# Designing a nanobody against a glutaredoxin family protein

The target was a glutaredoxin family protein from Planctomycetota.

Target sequence: MNKVTFFTKDCCPLCESAWFVVERLRGRLPFDVEKIDITDPGNRRWYAMYCNDIPVIHLNGREVFRHRVSERRLRELIESAEGGA

Starting nanobody, numbered sequentially rather than by an antibody scheme: QVQLVESGGGLVQAGGSLRLSCAASGFTSDNYHMHWYRQAPGKEREWVAAISTLSSRTHYADSVKGRFTISRDNAKNTVYLQMNSLKPEDTAVYYCNVNELSKSSRSKIYWGQGTQVTVSA

Here is the predicted structure of the unmutated complex.
């Protein structure tokens, strides 16, 4: 099962827009989703890495988007990871 | 246990209106989006509309803009889809859907059973 990791924080309009795209795609294509709030105390490493670049999206541990996400491109990346099988 | 139950489907003539409901129970959070999808026979599932339960922001597919309105009753944890000016191409089974976050940040996806909407010419 492909895994999408979504790095975000509160009060981030770009994050809200990108998260919505991820949710909408998940209704059409199966994948697991993890949402990481980089401002949570346990996430200082992620905050240091991404605080100026959120939202950041990983697919299977690899960064594939920052700032904005394309639903079409995310779908293609996920389908390529599955369909290559 | 999250459960989603759709209702309000039926047969209606073109130009008519229907109001769909999606009743939700078993959530551990009040912060999620409730989505409507639809699927006609032989076609891929299509996203229709969504509403944020926290901010009440609404979103619509271009094919339904201006005709459909999504709303929420927070007291009943129920989302509504008001469908006006219905067209035969709106004929489909309509599903509500939620992506829920657990405390571990892992999101689970939930679907209702679906409700049939049939729009005759």
């Amino acid at each position: 099962m492909n895994k999408v990791t979504f790095f975000t924080k509160d009060c981030c309009p770009l994050c809200e827009s990108a998260w919505f795209v991820v949710e909408r795609l998940r209704g059409r294509l199966p994948f697991d989703v993890e949402k990481i709030d980089i401002t949570d105390p346990g996430n200082r490493r992620w905050y240091a890495m991404y605080c100026n670049d959120i939202p950041v999206i990983h697919l299977n541990g690899r960064e594939v988007f920052r700032h904005r996400v394309s639903e079409r491109r995310l779908r293609e990346l996920i389908e390529s990871a599955e369909g290559g099988a | 246990q999250v459960q989603l139950v759709e209702s309000g489907g039926g047969l209606v003539q073109a130009g008519g209106s229907l109001r769909l409901s999606c009743a939700a129970s078993g959530f551990t959070s009040d912060n999620y989006h409730m989505h409507w999808y639809r699927q006609a026979p032989g076609k891929e599932r299509e996203w229709v509309a969504a509403i944020s339960t926290l901010s009440s922001r609404t979103h619509y597919a271009d094919s339904v803009k201006g005709r459909f309105t999504i709303s929420r009753d927070n007291a009943k944890n129920t989302v509504y889809l008001q469908m006006n000016s219905l067209k035969p191409e709106d004929t489909a089974v309509y599903y509500c859907n939620v992506n829920e976050l657990s405390k571990s940040s892992r999101s689970k996806i939930y679907w209702g059973q679906g409700t049939q909407v049939t729009v005759s010419a």

Every structure and binding outcome here was predicted by computation, not measured.

## 1. R57Y, S107W and K108S

The mutant carrying R57Y, S107W and K108S was predicted to bind far worse than the starting design. Binder S107, in CDR3, had hydrogen-bonded to target R26 through both side chain and backbone, and had paired its backbone with that of target V33. Binder R57, in CDR2, and K108, in CDR3, had only grazed target E16 and R26, respectively.

The mutant could not be placed reliably on the target. Tryptophan may have been too bulky for the serine's site, though its effect was not isolated. The starting sequence remained the working design.

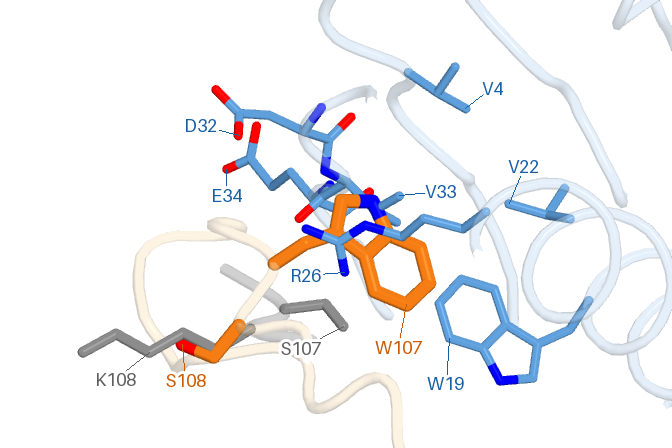
S107W and K108S are laid onto the earlier pose near target W19, R26 and V33, with old side chains gray, new ones orange and target residues blue. Throughout, dashed lines are the polar contacts of just the one model drawn; the text counts only contacts that most of the models share.

## 2. N99K and S107L

Together, N99K and S107L were expected to hurt greatly, and neither was kept. Binder N99, in CDR3, had rested against target E23 and hydrogen-bonded to target R26. Both changes thus removed a polar partner of that arginine, and neither lysine nor leucine has a side chain that could accept its hydrogen bond. No dependable complex emerged to confirm this explanation.

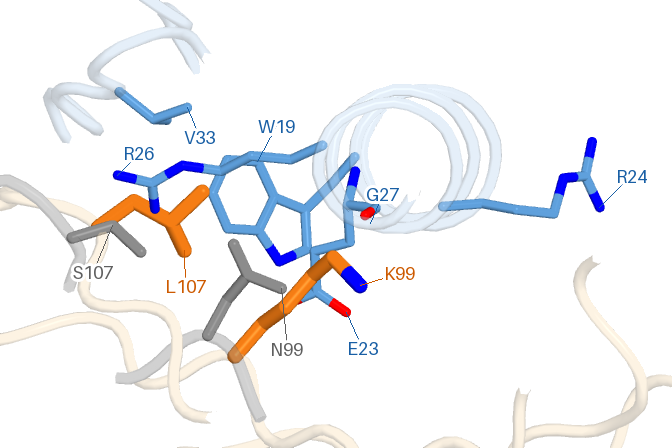
N99K and S107L are overlaid on the earlier pose beside target E23, R26 and V33.

## 3. H33M

With H33M alone, the nanobody was predicted to bind much worse. Binder H33, in CDR1, had lain against F20 and E23 on a target helix and hydrogen-bonded to the glutamate. The mutant's position on the target was uncertain. Methionine could plausibly cover a phenylalanine but offers a carboxylate no hydrogen bond, which suggested that the polar contact mattered. The working design kept histidine.

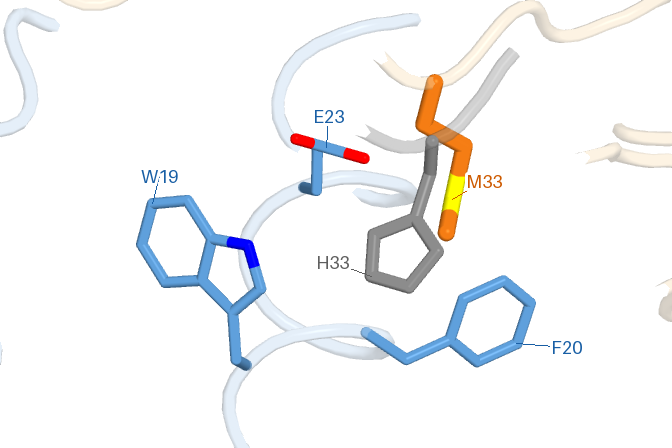
H33M is shown with target W19, F20 and E23.

## 4. N99K

On its own, N99K was expected to hurt severely and was discarded. No trustworthy binding geometry was found, so this change was damaging even without S107L. Lysine might have seemed a good partner for target E23, but the asparagine had also bonded to target R26. A longer, positive side chain probably fitted poorly beside that arginine.

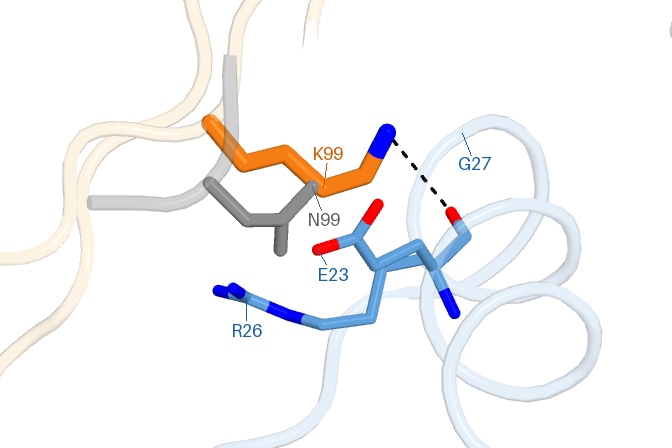
N99K appears beside target E23, R26 and G27.

## 5. H33F and S107Y

The pairing of H33F with S107Y was predicted to bind far worse, leaving the working design unchanged. Phenylalanine could not reproduce the histidine's hydrogen bond to target E23. Tyrosine retained a hydroxyl, but held it much farther from the backbone than the serine that had bonded to target R26. Either change could have been responsible, and the mutant's own contacts could not be assigned.

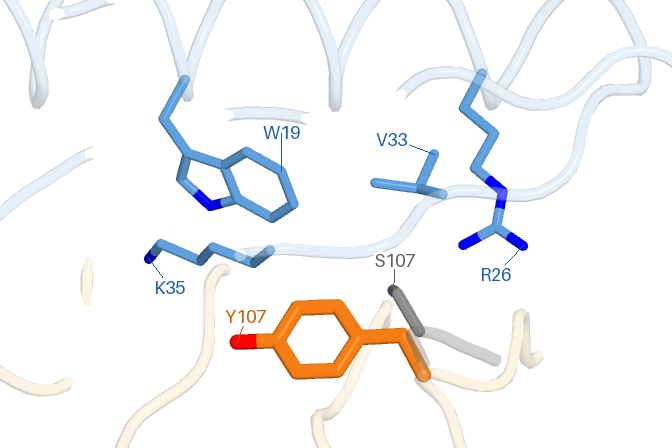
S107Y is superimposed on the earlier pose among target W19, R26, V33 and K35.

## 6. H59I and S107D

H59I and S107D were jointly expected to hurt and were not adopted. Binder H59, in CDR2, had leaned against target F20, and isoleucine exchanged its flat ring for a branched chain. Aspartate at binder position 107 could in principle have attracted target R26, but no reliable arrangement showed such a pair. The cost could not be divided between the changes.

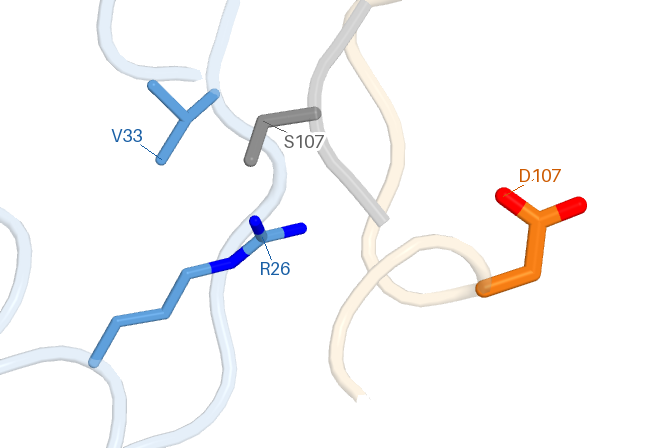
S107D is drawn on the earlier pose with target R26 and V33.

## 7. L101Y and R106N

The mutant with L101Y and R106N was predicted to bind about as well as the working design. In CDR3, tyrosine settled against target K35, which leucine had only brushed. Asparagine stayed against target D32 but gave up the arginine's salt bridge, and binder S107 lost its packing against target V33. Gains and losses may have cancelled, or these contacts may have mattered little. Neither change was carried forward.

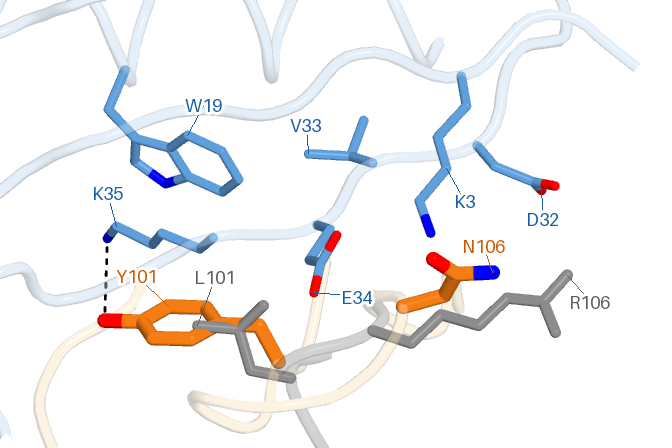
L101Y and R106N are shown with target D32, V33, E34 and K35.

## 8. N99E

A much worse binder was predicted for N99E, which was set aside. Glutamate offered a charge complementary to target R26, but the asparagine it replaced had also touched target E23. The mutant had no convincing placement. Taken with N99K, this suggested that a longer side chain of either charge met a like-charged neighbor here, or simply lacked room.

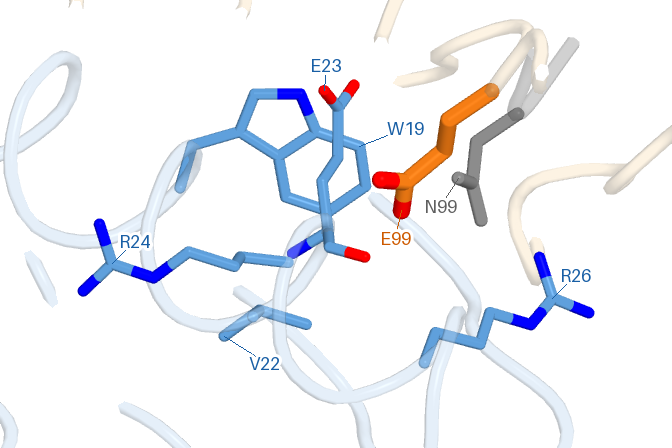
N99E is laid onto the earlier pose near target W19, E23 and R26.

## 9. N99R and S104G

Combining N99R with S104G was expected to hurt badly, so the working design stood. Binder S104, in CDR3, had made no lasting contact with the target, and the mutant's interface could not be modelled with confidence. Arginine was the likelier cause, since it brought length and charge beside target E23 and R26 as lysine had. An effect of glycine on the loop could not be excluded.

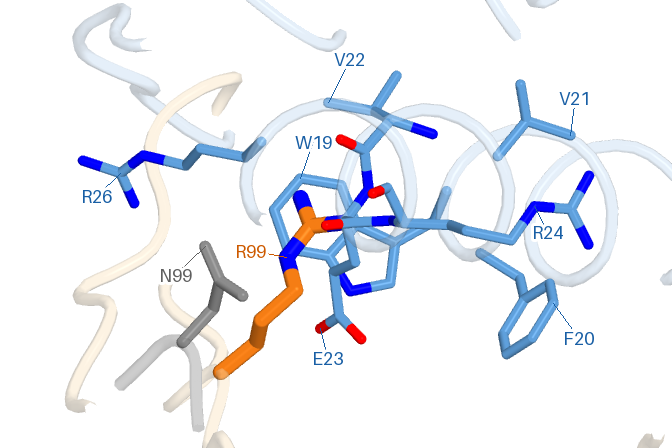
N99R is overlaid on the earlier pose alongside target F20, E23 and R26.

## 10. S107T

S107T was predicted to bind better, and this mutant became the working design. Threonine preserved the hydrogen bonds to target R26 and the backbone pairing with target V33. In place of the serine's packing against V33, its side chain hydrogen-bonded to that residue's backbone, and it also reached target W19. Elsewhere, binder framework residue Y37 gained a hydrogen bond to the backbone of target E23.

Unlike the earlier replacements here, threonine kept a hydroxyl close to the main chain. Its branched shape also favors an extended backbone, which may have steadied the pairing with the target strand.

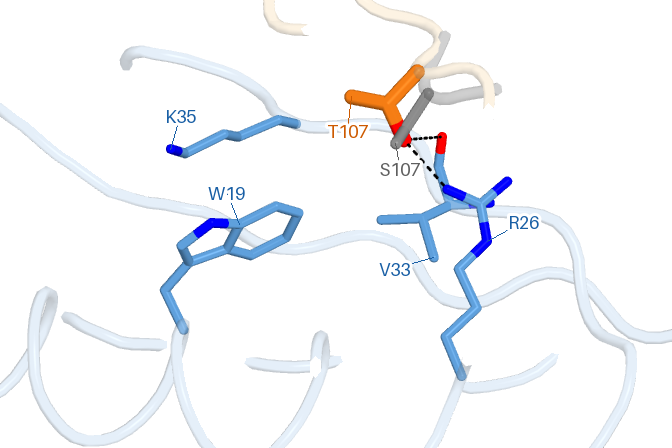
S107T is shown among target W19, R26, V33 and K35.

## 11. S105D

The change S105D was expected to hurt and was not retained. In the working design, CDR3 residue S105 had hydrogen-bonded to target E34 and paired with the backbone of target K35. Aspartate made only glancing contact with K35. Binder N99 and T107 also lost their side-chain hydrogen bonds to target R26, and the T107 side chain lost its bond to the target V33 backbone. Repulsion from target E34 may have shifted the loop.

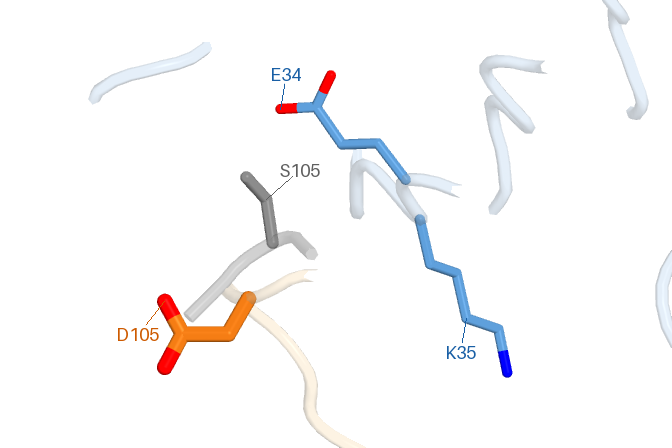
S105D appears next to target E34 and K35.

## 12. H33N and R106T

H33N together with R106T was expected to help, and both entered the working design. Binder N33 kept the hydrogen bond and packing with target E23 while giving up contact with target F20. At binder position 106, the arginine had by now only skimmed target V33 and E34, and threonine did the same. Binder R45 lost a backbone hydrogen bond to target R28.

These contacts did not explain the gain, and neither change was tested alone. The result did fit the idea that position 33 needed its bond to target E23 more than a ring.

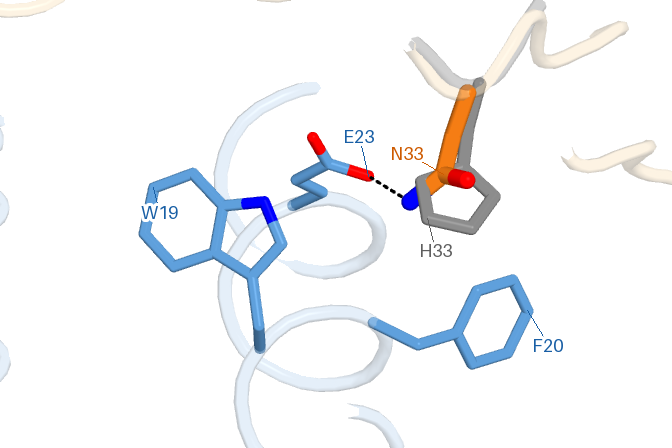
H33N is shown facing target W19, F20 and E23.

## 13. A50L

The A50L mutant was predicted to bind far worse, so alanine stayed. Both side chains at this CDR2 position touched target F20, but with leucine present, binder H35 and W47 no longer did. A new salt bridge between binder R57 and target E16 did not compensate. The small alanine probably left room for the phenylalanine to nestle among its binder neighbors, and leucine appeared to crowd it out.

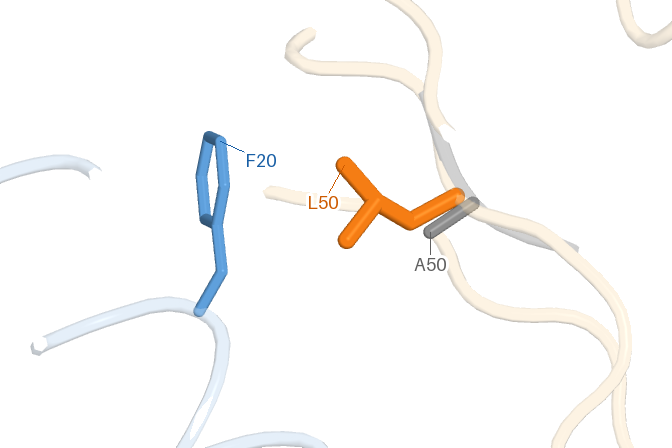
A50L is drawn with target F20.

## 14. S104G, S105T and I109L

With S104G, S105T and I109L, the nanobody was predicted to bind better, and all three changes were carried forward. Binder T105 maintained the backbone pairing with target K35, lay against target E34 and I36, and hydrogen-bonded to E34, a bond the serine lacked in the preceding working design. Binder position 104 still had no persistent contact, and L109 rested on target R26 as isoleucine had. The visible gains were at position 105, but the benefit could be assigned only to the set.

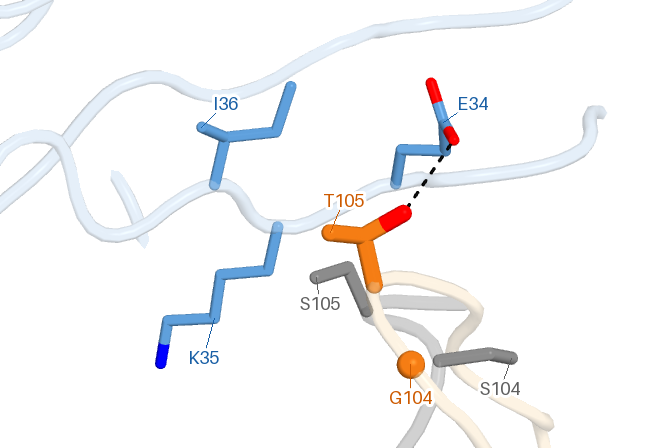
S105T and S104G are shown near target E34, K35 and I36.

## 15. H59F, N99K and K108S

The combination of H59F, N99K and K108S was expected to hurt greatly and was dropped. Binder H59 had contacted target F20, N99 had spanned target E23 and R26, and K108 had scarcely reached R26. No credible complex was obtained for the mutant. Because N99K had been so damaging alone, it was the likeliest cause, and little could be learned about the other changes.

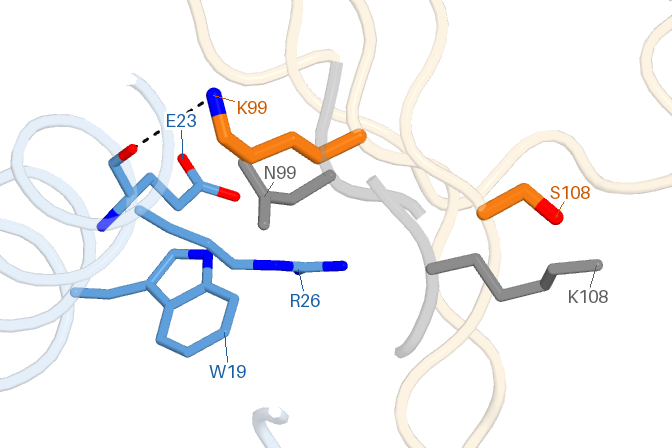
N99K and K108S appear with target W19, E23 and R26.

## 16. T105D

Worse binding was predicted for T105D, and the working design kept threonine. Aspartate preserved the backbone pairing with target K35 and lay against E34 and K35, but lost the hydrogen bond to E34 and the contact with I36. It also sat close to the like charge of target D40. As with S105D, a carboxylate seemed ill suited to this acidic neighborhood.

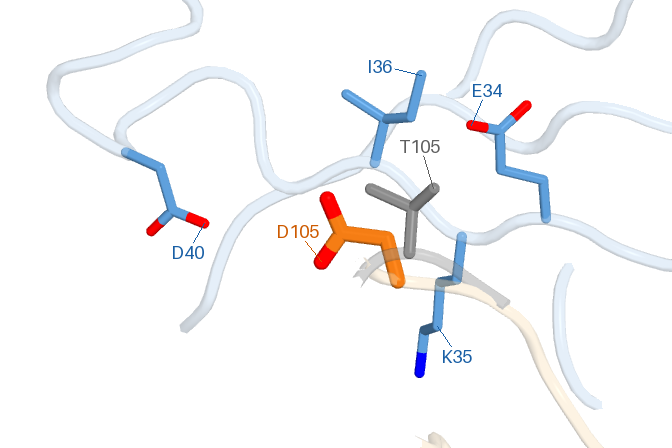
T105D is shown with target E34, K35, I36 and D40.

## 17. N33R, N99S and T107N

The mutant bearing N33R, N99S and T107N was predicted to bind much worse and was not kept. Binder R33 formed a salt bridge with target E23 and touched F20. However, binder S99 lacked the hydrogen bond to target R26, and N107, though still bonded to R26, lost its bonds to the target V33 backbone.

Elsewhere, binder H35 lost contact with target R24, binder T105 lost its bond to target E34, and binder R45 traded a bond to target G27 for one to R28. These losses apparently outweighed the salt bridge, though no single change could be blamed.

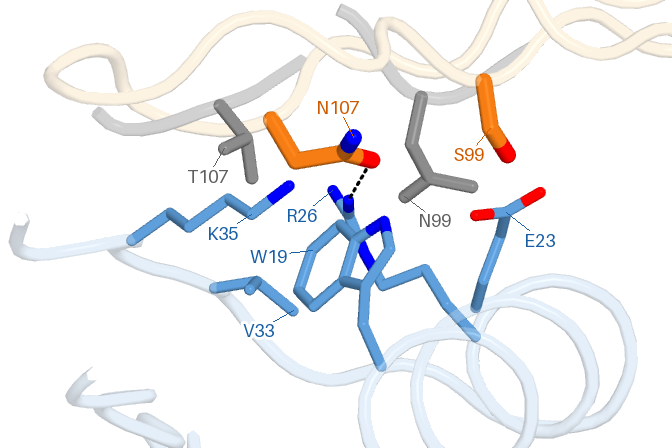
T107N and N99S are drawn among target W19, E23, R26, V33 and K35.

## The resulting design and what the target favored

The best design carried H33N, S104G, S105T, R106T, S107T and I109L. It was predicted to bind far better than the start, with moderate confidence in the modelled interface.

Final sequence: QVQLVESGGGLVQAGGSLRLSCAASGFTSDNYNMHWYRQAPGKEREWVAAISTLSSRTHYADSVKGRFTISRDNAKNTVYLQMNSLKPEDTAVYYCNVNELSKGTTTKLYWGQGTQVTVSA

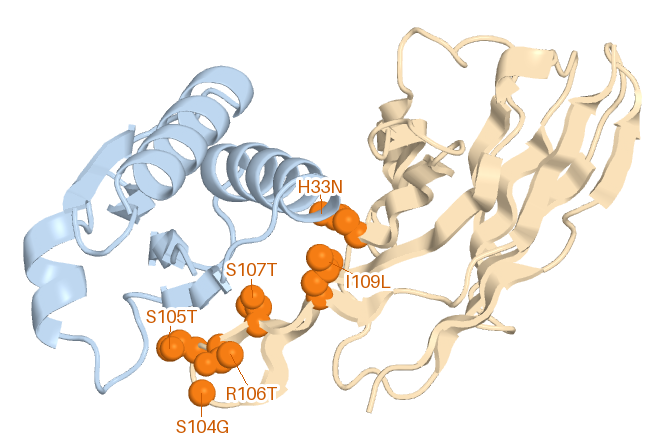
The whole final complex is shown with the target pale blue, the binder pale orange and the side chains that differ from the start as orange spheres.

Along the target helix, the predictions favored compact, neutral hydrogen-bonding side chains: binder N33 and H35 for target E23, and binder N99 between target E23 and R26. Target F20 was accommodated by the rings of binder H35, W47 and H59 together with a small A50. Binder framework residues Y37, R45 and W111 gathered around target G27, though they were never varied.

Along the target strand, the predictions favored threonine at binder positions 105 and 107, pairing backbones with target K35 and V33 while offering hydroxyls to target E34 and R26. An aliphatic side chain at binder position 109 covered target R26.

The models argued against long, charged residues at binder position 99, aspartate at 105, leucine at 50 and methionine at 33. Bulky replacements at 107 also fared poorly, although only in combination with other changes. Overall, the predictions favored modest side chains that preserved hydrogen bonds and backbone pairing over added bulk or charge.